Biochemist: This site mixes greasy side chains with lysines and acidic residues, across helices, strands and loops. How does a nanobody cover such a surface when stripping water from charged groups costs energy? The target is a ribosomal protein S10 domain-containing protein from Dothideomycetes.

The target sequence is: MSSFPLLFTLPPSSRHEIILYESSSKPSLKSLNKLLTSTIASSPNCAEFMAKHKSKDTVESIQEIRVHWSSEGRDRKMWPEYTVVTEENLTAVLEMLRIGVGRDVLEVKVGKAE

The starting nanobody is: EVQLVESGGGLVQPGGSLRLSCAASGFTFSIDANAWYRQAPGKGRELVAGIDFIGSPNYADSVKGRFTISRDNAKNTLYLQMNSLRPEDTAVYYCAAWDVGDGLGTLPVRYWGQGTLVTVSS

Here is the predicted structure of the unmutated complex.
Amino acid sequence: MSSFPLLFTLPPSSRHEIILYESSSKPSLKSLNKLLTSTIASSPNCAEFMAKHKSKDTVESIQEIRVHWSSEGRDRKMWPEYTVVTEENLTAVLEMLRIGVGRDVLEVKVGKAE
Amino acid sequence: EVQLVESGGGLVQPGGSLRLSCAASGFTFSIDANAWYRQAPGKGRELVAGIDFIGSPNYADSVKGRFTISRDNAKNTLYLQMNSLRPEDTAVYYCAAWDVGDGLGTLPVRYWGQGTLVTVSS
């Protein structure tokens, strides 16, 4: 078991949060969602976003998690700007984030639960 | 297998109270958003009250101050306390819950209960 710093943002907010992610032999979107949710609920670095996201007419949830891949040192023609995180690619995505700590950022999309 | 089962509906006079319950199996309410919707005859389904993914409640303007959404995580049950009921609250009330989807996508999967009828009439 190891851990690494994991950066995320809540678009359209440009503020980053950084958390310590504890590696697991079987990561899951549910466990990642829970970690992100607890952080978003309590962190002052998420407050700007949460203040803007008050709504009377909707209930909100995490709709999508993307990795925004830094273009630094990467061939722009070969490297995608974003990858949507899925249950199937989660382990590989987390390994790439661990290897590239401090460059690549999770983007956590919060919106109307549909 | 996820199931949501509502109970507590019935006939009540204006000004009365009811408490709706929604019991979940195969799913834990505390993971993501939960809500109560209602549908009156001939109308679309509308949000009544919700708890968002970080646990913050919100309410439709028409029920603010009268209805209270709550969740008992130990019993895995969502509640709607309805006070000062009015004839316009007459509807079928539905429990809704969202869960993080399994391996095909990142969008939450929405589950509905069967609904419970609330009739407010003299």

Structural biologist: Every structure and binding verdict here comes from computation, not experiment. Numbering runs sequentially along each chain, without an antibody scheme. Each design is made from the best so far, the incumbent, and compared with it.

Biochemist: Take p.Thr106Leu/p.Leu107Ile in CDR3. Thr106 rests against the target's Val84, and Leu107 grazes its Gln63. Would the complex be more or less stable?

Structural biologist: About equally stable in the prediction, so the start remains the incumbent. Leu106 and Ile107 keep the same partners, suggesting that these aliphatic replacements fit but add little.

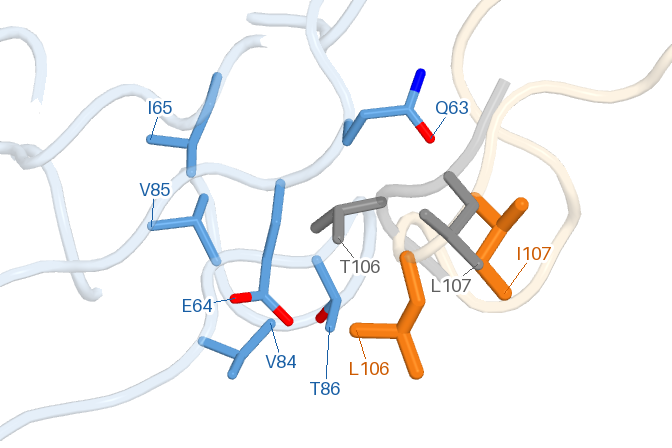
Mutations p.Thr106Leu/p.Leu107Ile, with old side chains in gray, new ones in orange, and target residues, including Gln63 and Val84, in blue. Each close-up shows one of several predicted models, with close polar atoms joined by dashes; the text follows the consensus of the predictions, so the two can differ.

Biochemist: How does p.Trp98Arg/p.Thr106Met affect the favourability of binding? In CDR3, Trp98 lies against target Ala113, and Thr106 against target Val84.

Structural biologist: Predicted favourability drops sharply, and no reliable binding geometry emerges. Trading an aromatic face for a charge may be costly, but this pair cannot separate the mutations.

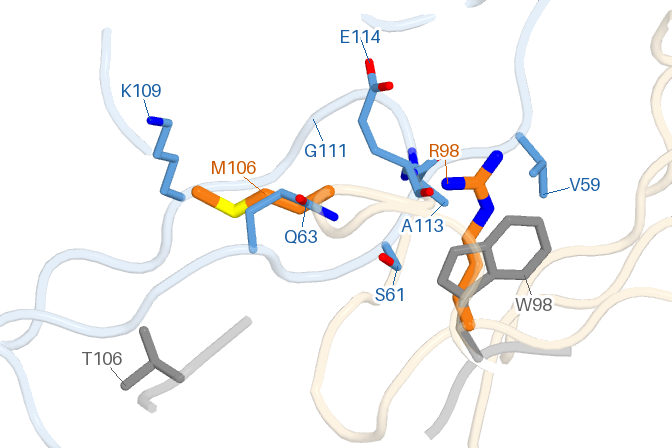
Mutations p.Trp98Arg/p.Thr106Met, laid onto the earlier pose, with target Val59, Gln63 and Ala113.

Biochemist: Is p.Ile54Trp/p.Asp102Ser likely to make the binder stickier? Ile54 in CDR2 nestles against target Ile40, Ala41 and Met50, while Asp102 in CDR3 just reaches target Glu87.

Structural biologist: No, it is predicted to be far less sticky, and cannot be placed with confidence. Tryptophan may be too bulky for that hydrophobic patch, though the serine could contribute.

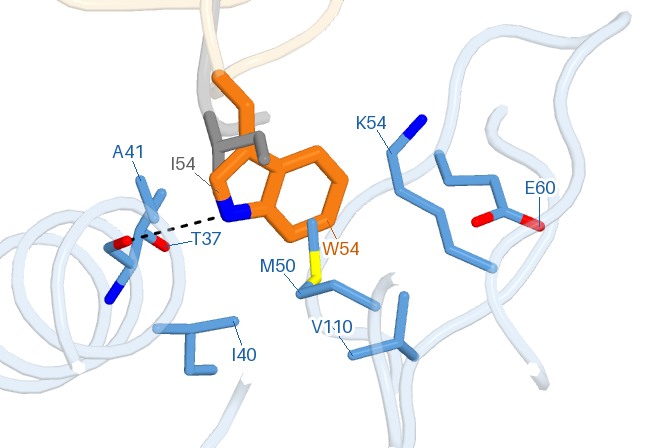
Mutation p.Ile54Trp with target Ile40, Ala41 and Met50.

Biochemist: Is p.Val100Thr/p.Gly103Tyr an improvement on the incumbent? In CDR3, Val100 contacts target Leu29 and Asn33, and Gly103 skims target Thr86, Glu87 and Glu88.

Structural biologist: No, a large predicted step backward, with no trustworthy pose. Threonine puts a hydroxyl where a methyl was, and tyrosine adds bulk while restricting the backbone. Either might unsettle the loop.

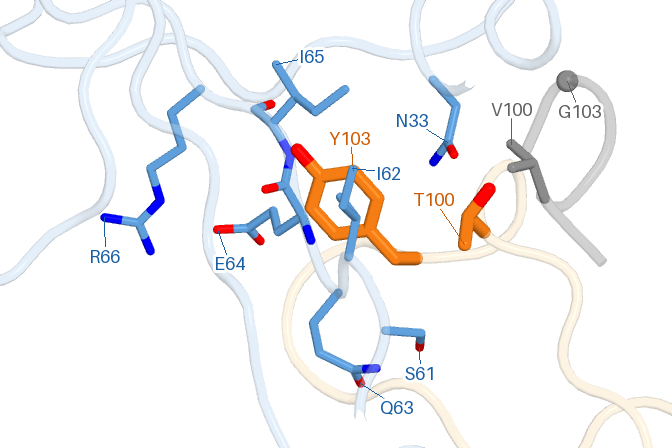
Mutations p.Val100Thr/p.Gly103Tyr, laid onto the earlier pose, with target Asn33, Ile62 and Glu64.

Biochemist: In p.Asp52Asn/p.Thr106Leu, the original Asp52 in CDR2 sits against target Glu60, and Thr106 against target Val84. Would the complex gain or lose stability?

Structural biologist: It loses a great deal of computed stability, and its arrangement is uncertain. Leu106 is tolerated alongside Ile107, so suspicion falls on removing the binder's charge at 52, although this design doesn't isolate that.

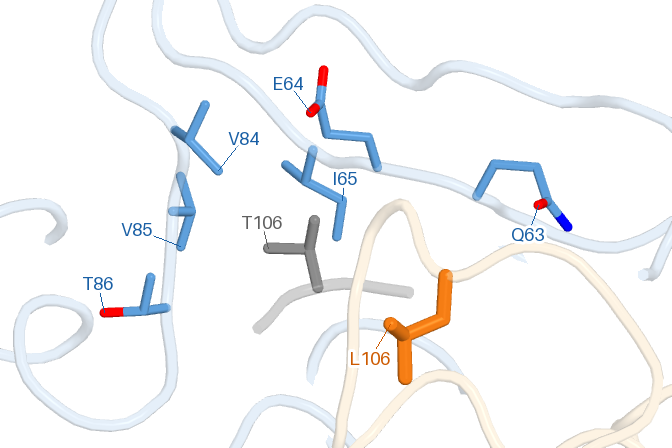
Mutation p.Thr106Leu, laid onto the earlier pose, with target Glu64, Val84 and Val85.

Biochemist: What does p.Trp98Asn alone, replacing the ring beside target Ala113, do to favourability?

Structural biologist: It goes far down in the prediction, leaving no dependable contacts to inspect. Together with the arginine design, this suggests that position 98 needs a broad, largely nonpolar side chain, either to meet the target or to support CDR3.

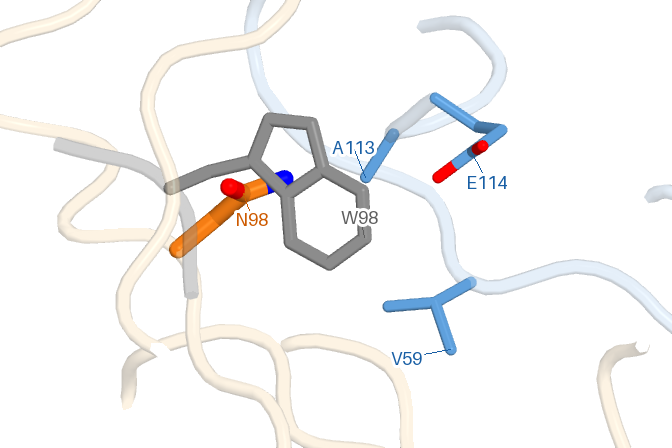
Mutation p.Trp98Asn with target Val59, Ala113 and Glu114.

Biochemist: Consider p.Asp32Tyr/p.Gly105Ala. Asp32 in CDR1 brushes target Ser61 and Ile62, and Gly105 in CDR3 has no consistent partner. Is the binder likely to be stickier?

Structural biologist: No, it is expected to be much less sticky, with no settled placement. Those sparse contacts don't explain the drop, though either residue might shape its loop. The start is still the incumbent.

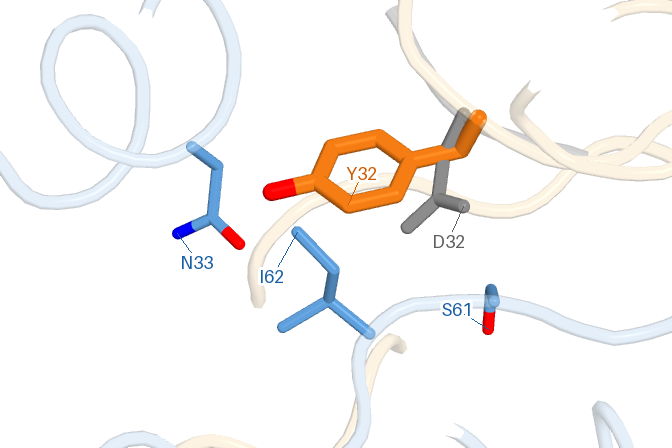
Mutation p.Asp32Tyr with target Asn33, Ser61 and Ile62.

Biochemist: Does p.Ile31Asp/p.Tyr59Ser improve on it? Ile31 in CDR1 makes only glancing contact with target Asn33, as Tyr59 in CDR2 does with target Lys56.

Structural biologist: Yes, it is a predicted improvement and becomes the incumbent, with both mutations carried forward. Asp31 forms salt bridges with target Lys30 and Lys34 and leans on the latter. Ser59 has no lasting contact, and binder Ile54 loses touch with target Ile40. Matching a carboxylate to those helical lysines is a plausible reason, but neither mutation appears alone.

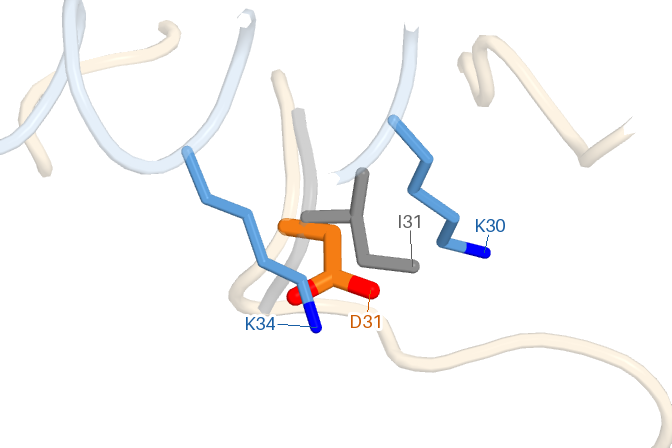
Mutation p.Ile31Asp with target Lys30 and Lys34.

Biochemist: Would p.Ala33Pro/p.Thr106Asn make this complex more or less stable? Ala33 in CDR1 lightly meets target Val59, Glu60 and Ser61, while Thr106 now rests on target Leu29 and Val85.

Structural biologist: Far less stable, as modelled. Pro33 meets target Val59, and Asn106 hydrogen-bonds through its backbone to target Gln63 and also to the backbone of target Glu114. Other CDR3 contacts appear, but Asp31 loses its bridge to target Lys30, and Val100 leaves target Leu29 and Asn33. The binder seems to shift away from the helix, at a cost the new contacts don't repay.

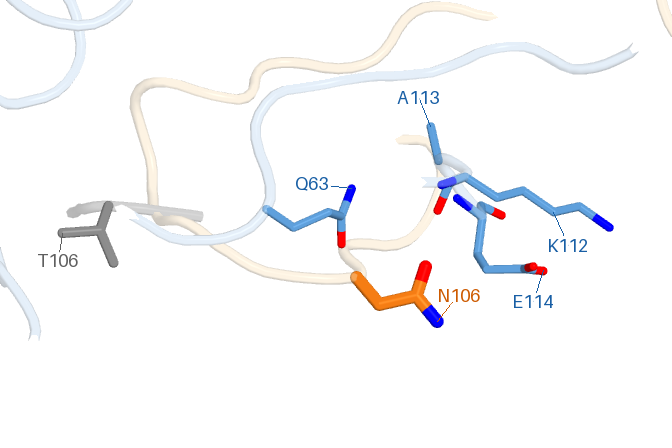
Mutation p.Thr106Asn, with the old binder laid onto the new pose, near target Gln63 and Glu114.

Biochemist: How does favourability respond to p.Asp31Thr/p.Gly50Asp? Asp31 pairs with target Lys30 and Lys34, and Gly50 in CDR2 grazes target Val59.

Structural biologist: The computed fall is steep, and the pose is unresolved. Threonine cannot make those salt bridges, and aspartate may crowd the space glycine leaves open. Either or both could matter.

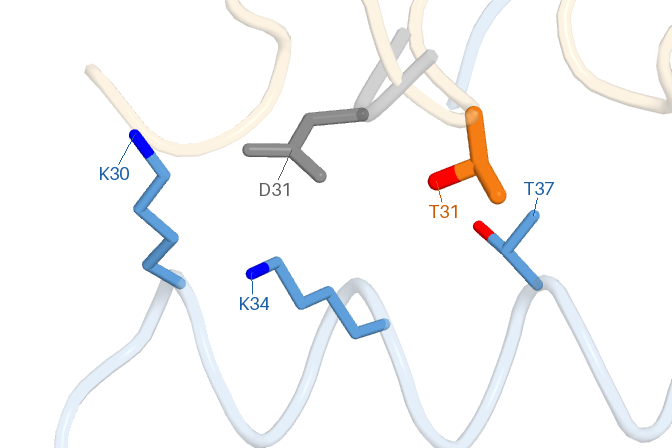
Mutation p.Asp31Thr, laid onto the earlier pose, with target Lys30, Lys34 and Thr37.

Biochemist: Is p.Asp52Asn by itself likely to be stickier? In the incumbent, Asp52 forms a salt bridge with target Lys54 besides touching target Glu60.

Structural biologist: No, it is predicted to be less sticky. Asn52 contacts target Val59 and hydrogen-bonds to target Glu60, and binder Asn58 gains hydrogen bonds to the target backbone. However, the salt bridge goes, and binder Ile54, Val100 and Pro108 lose target Lys54, Leu29 and Gln63, respectively. Since the amide is nearly the same shape as the acid, charge is probably what counts.

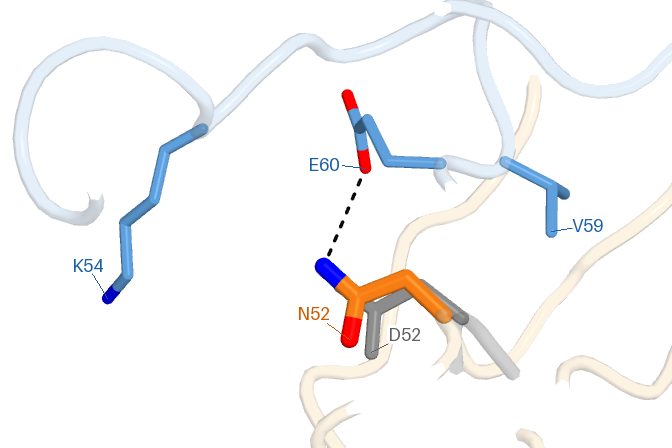
Mutation p.Asp52Asn with target Lys54, Val59 and Glu60.

Biochemist: Is p.Leu107Ser/p.Pro108Trp an improvement? Both original CDR3 residues lie against target Gln63.

Structural biologist: No, a predicted step backward. Ser107 only skims target Gln63 and Glu114, Trp108 finds no steady partner, and binder Asn58 loses its hydrogen bond to the backbone of target Thr58. Proline may help hold the loop's shape, but the effects aren't separated.

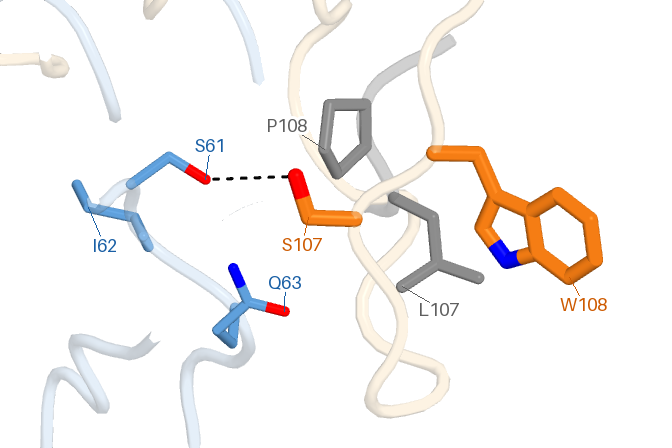
Mutations p.Leu107Ser/p.Pro108Trp, with the old binder laid onto the new pose, near target Ser61, Ile62 and Gln63.

Biochemist: With p.Arg110Tyr, would stability rise or fall? Arg110 in CDR3 lies along target Glu114 and hydrogen-bonds to its backbone.

Structural biologist: Modelled stability falls. Tyr110 scarcely reaches that glutamate, and binder Asp31 loses its bridge to target Lys30. A long, positive hydrogen-bond donor probably suits the target's acidic end better than a neutral ring.

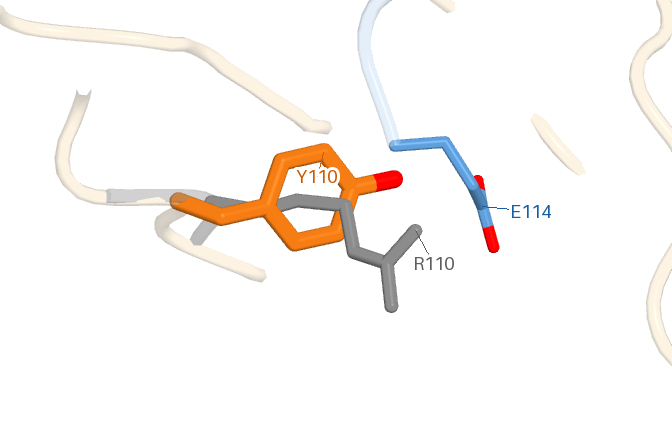
Mutation p.Arg110Tyr with target Glu114.

Biochemist: What happens to favourability with p.Ile54Asn? Ile54 currently touches target Ala41, Met50 and Lys54.

Structural biologist: It is predicted to plunge, with no convincing docked arrangement. A small amide is probably a poor partner for alanine, methionine and the hydrocarbon stem of lysine.

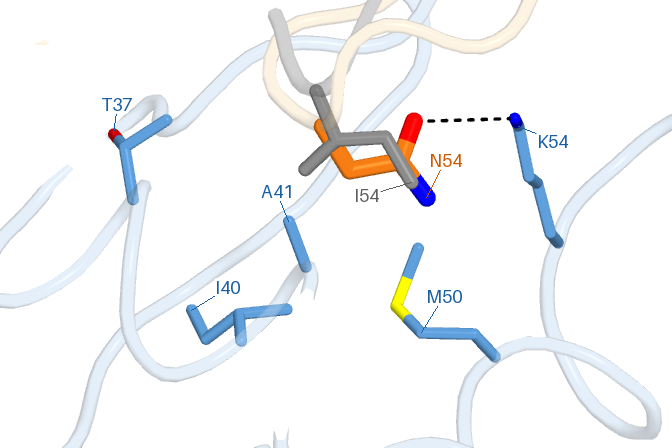
Mutation p.Ile54Asn with target Ala41, Met50 and Lys54.

Biochemist: And p.Ile54Gln, at that same patch? Is it likely to be stickier than the incumbent?

Structural biologist: No, far less sticky by prediction. Gln54 retains only target Ala41, binder Val100 loses target Leu29, and binder Asp61 comes near the like charge of target Asp57. With both amides faring poorly, as does the pair containing tryptophan, I infer a preference for a compact hydrophobe.

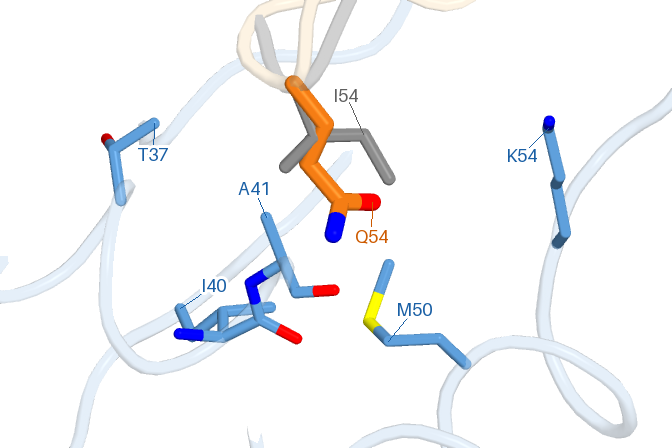
Mutation p.Ile54Gln with target Ala41, Met50 and Lys54.

Biochemist: Does p.Leu107Ala improve on the incumbent, where Leu107 rests against target Gln63?

Structural biologist: Yes, it is a predicted improvement and becomes the incumbent. Ala107 hardly meets that glutamine, so the contacts don't explain the gain. A smaller side chain might let CDR3 settle more comfortably. Serine is small too, but it is polar and comes paired with p.Pro108Trp, so that design is no clean comparison.

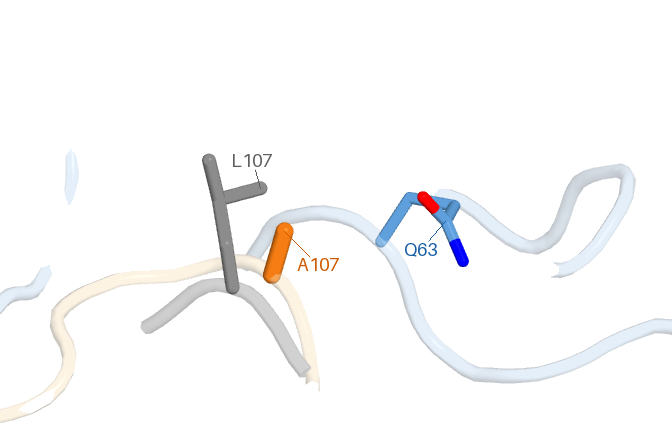
Mutation p.Leu107Ala with target Gln63.

Biochemist: Which design is best overall?

Structural biologist: It is p.Ile31Asp/p.Tyr59Ser/p.Leu107Ala, predicted to bind far better than the start, with a confidently modelled interface.

Its sequence is: EVQLVESGGGLVQPGGSLRLSCAASGFTFSDDANAWYRQAPGKGRELVAGIDFIGSPNSADSVKGRFTISRDNAKNTLYLQMNSLRPEDTAVYYCAAWDVGDGLGTAPVRYWGQGTLVTVSS

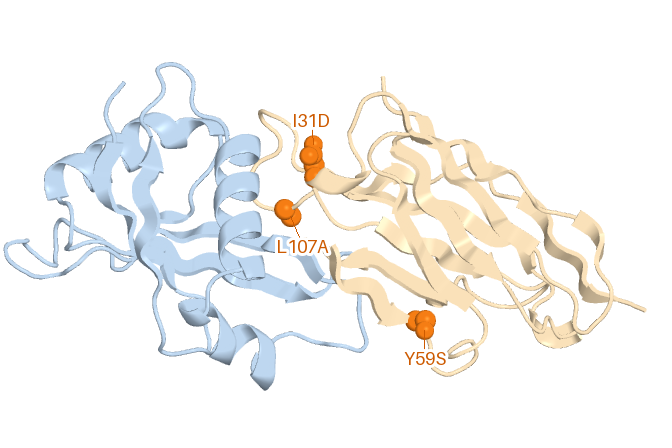
The whole final complex, with the target in pale blue, the binder in pale orange, and the side chains of p.Ile31Asp/p.Tyr59Ser/p.Leu107Ala as orange spheres.

Biochemist: So what does this target want from a binder?

Structural biologist: The predictions favour a hydrophobic centre with acids facing the target's lysines. Binder Phe53 sits among target Thr37, Ile40, Ile62 and Val110 and shares a backbone hydrogen bond with target Glu60, although no mutation tests it. Beside it, position 54 favours a compact hydrophobe like isoleucine. Binder Asp31, Asp52 and Asp99 pair with target Lys34, Lys54 and Lys30, respectively, in the final model, and of these only Asp52 is tested alone.

In CDR3, the predictions favour tryptophan at 98, arginine at 110 against target Glu114, and alanine over leucine at 107. Binder Val100 covers target Leu29 and Asn33, while binder Leu47 and Asn58 hold the target loop at Val59 and Thr58.

They argue against polar replacements at 54 or 98, neutralising 52, and tyrosine at 110. Replacing the loop glycines or Pro108 also looks risky, though that evidence comes only from paired mutations. New hydrogen bonds are not favoured when they come at the expense of the existing salt bridges and hydrophobic packing.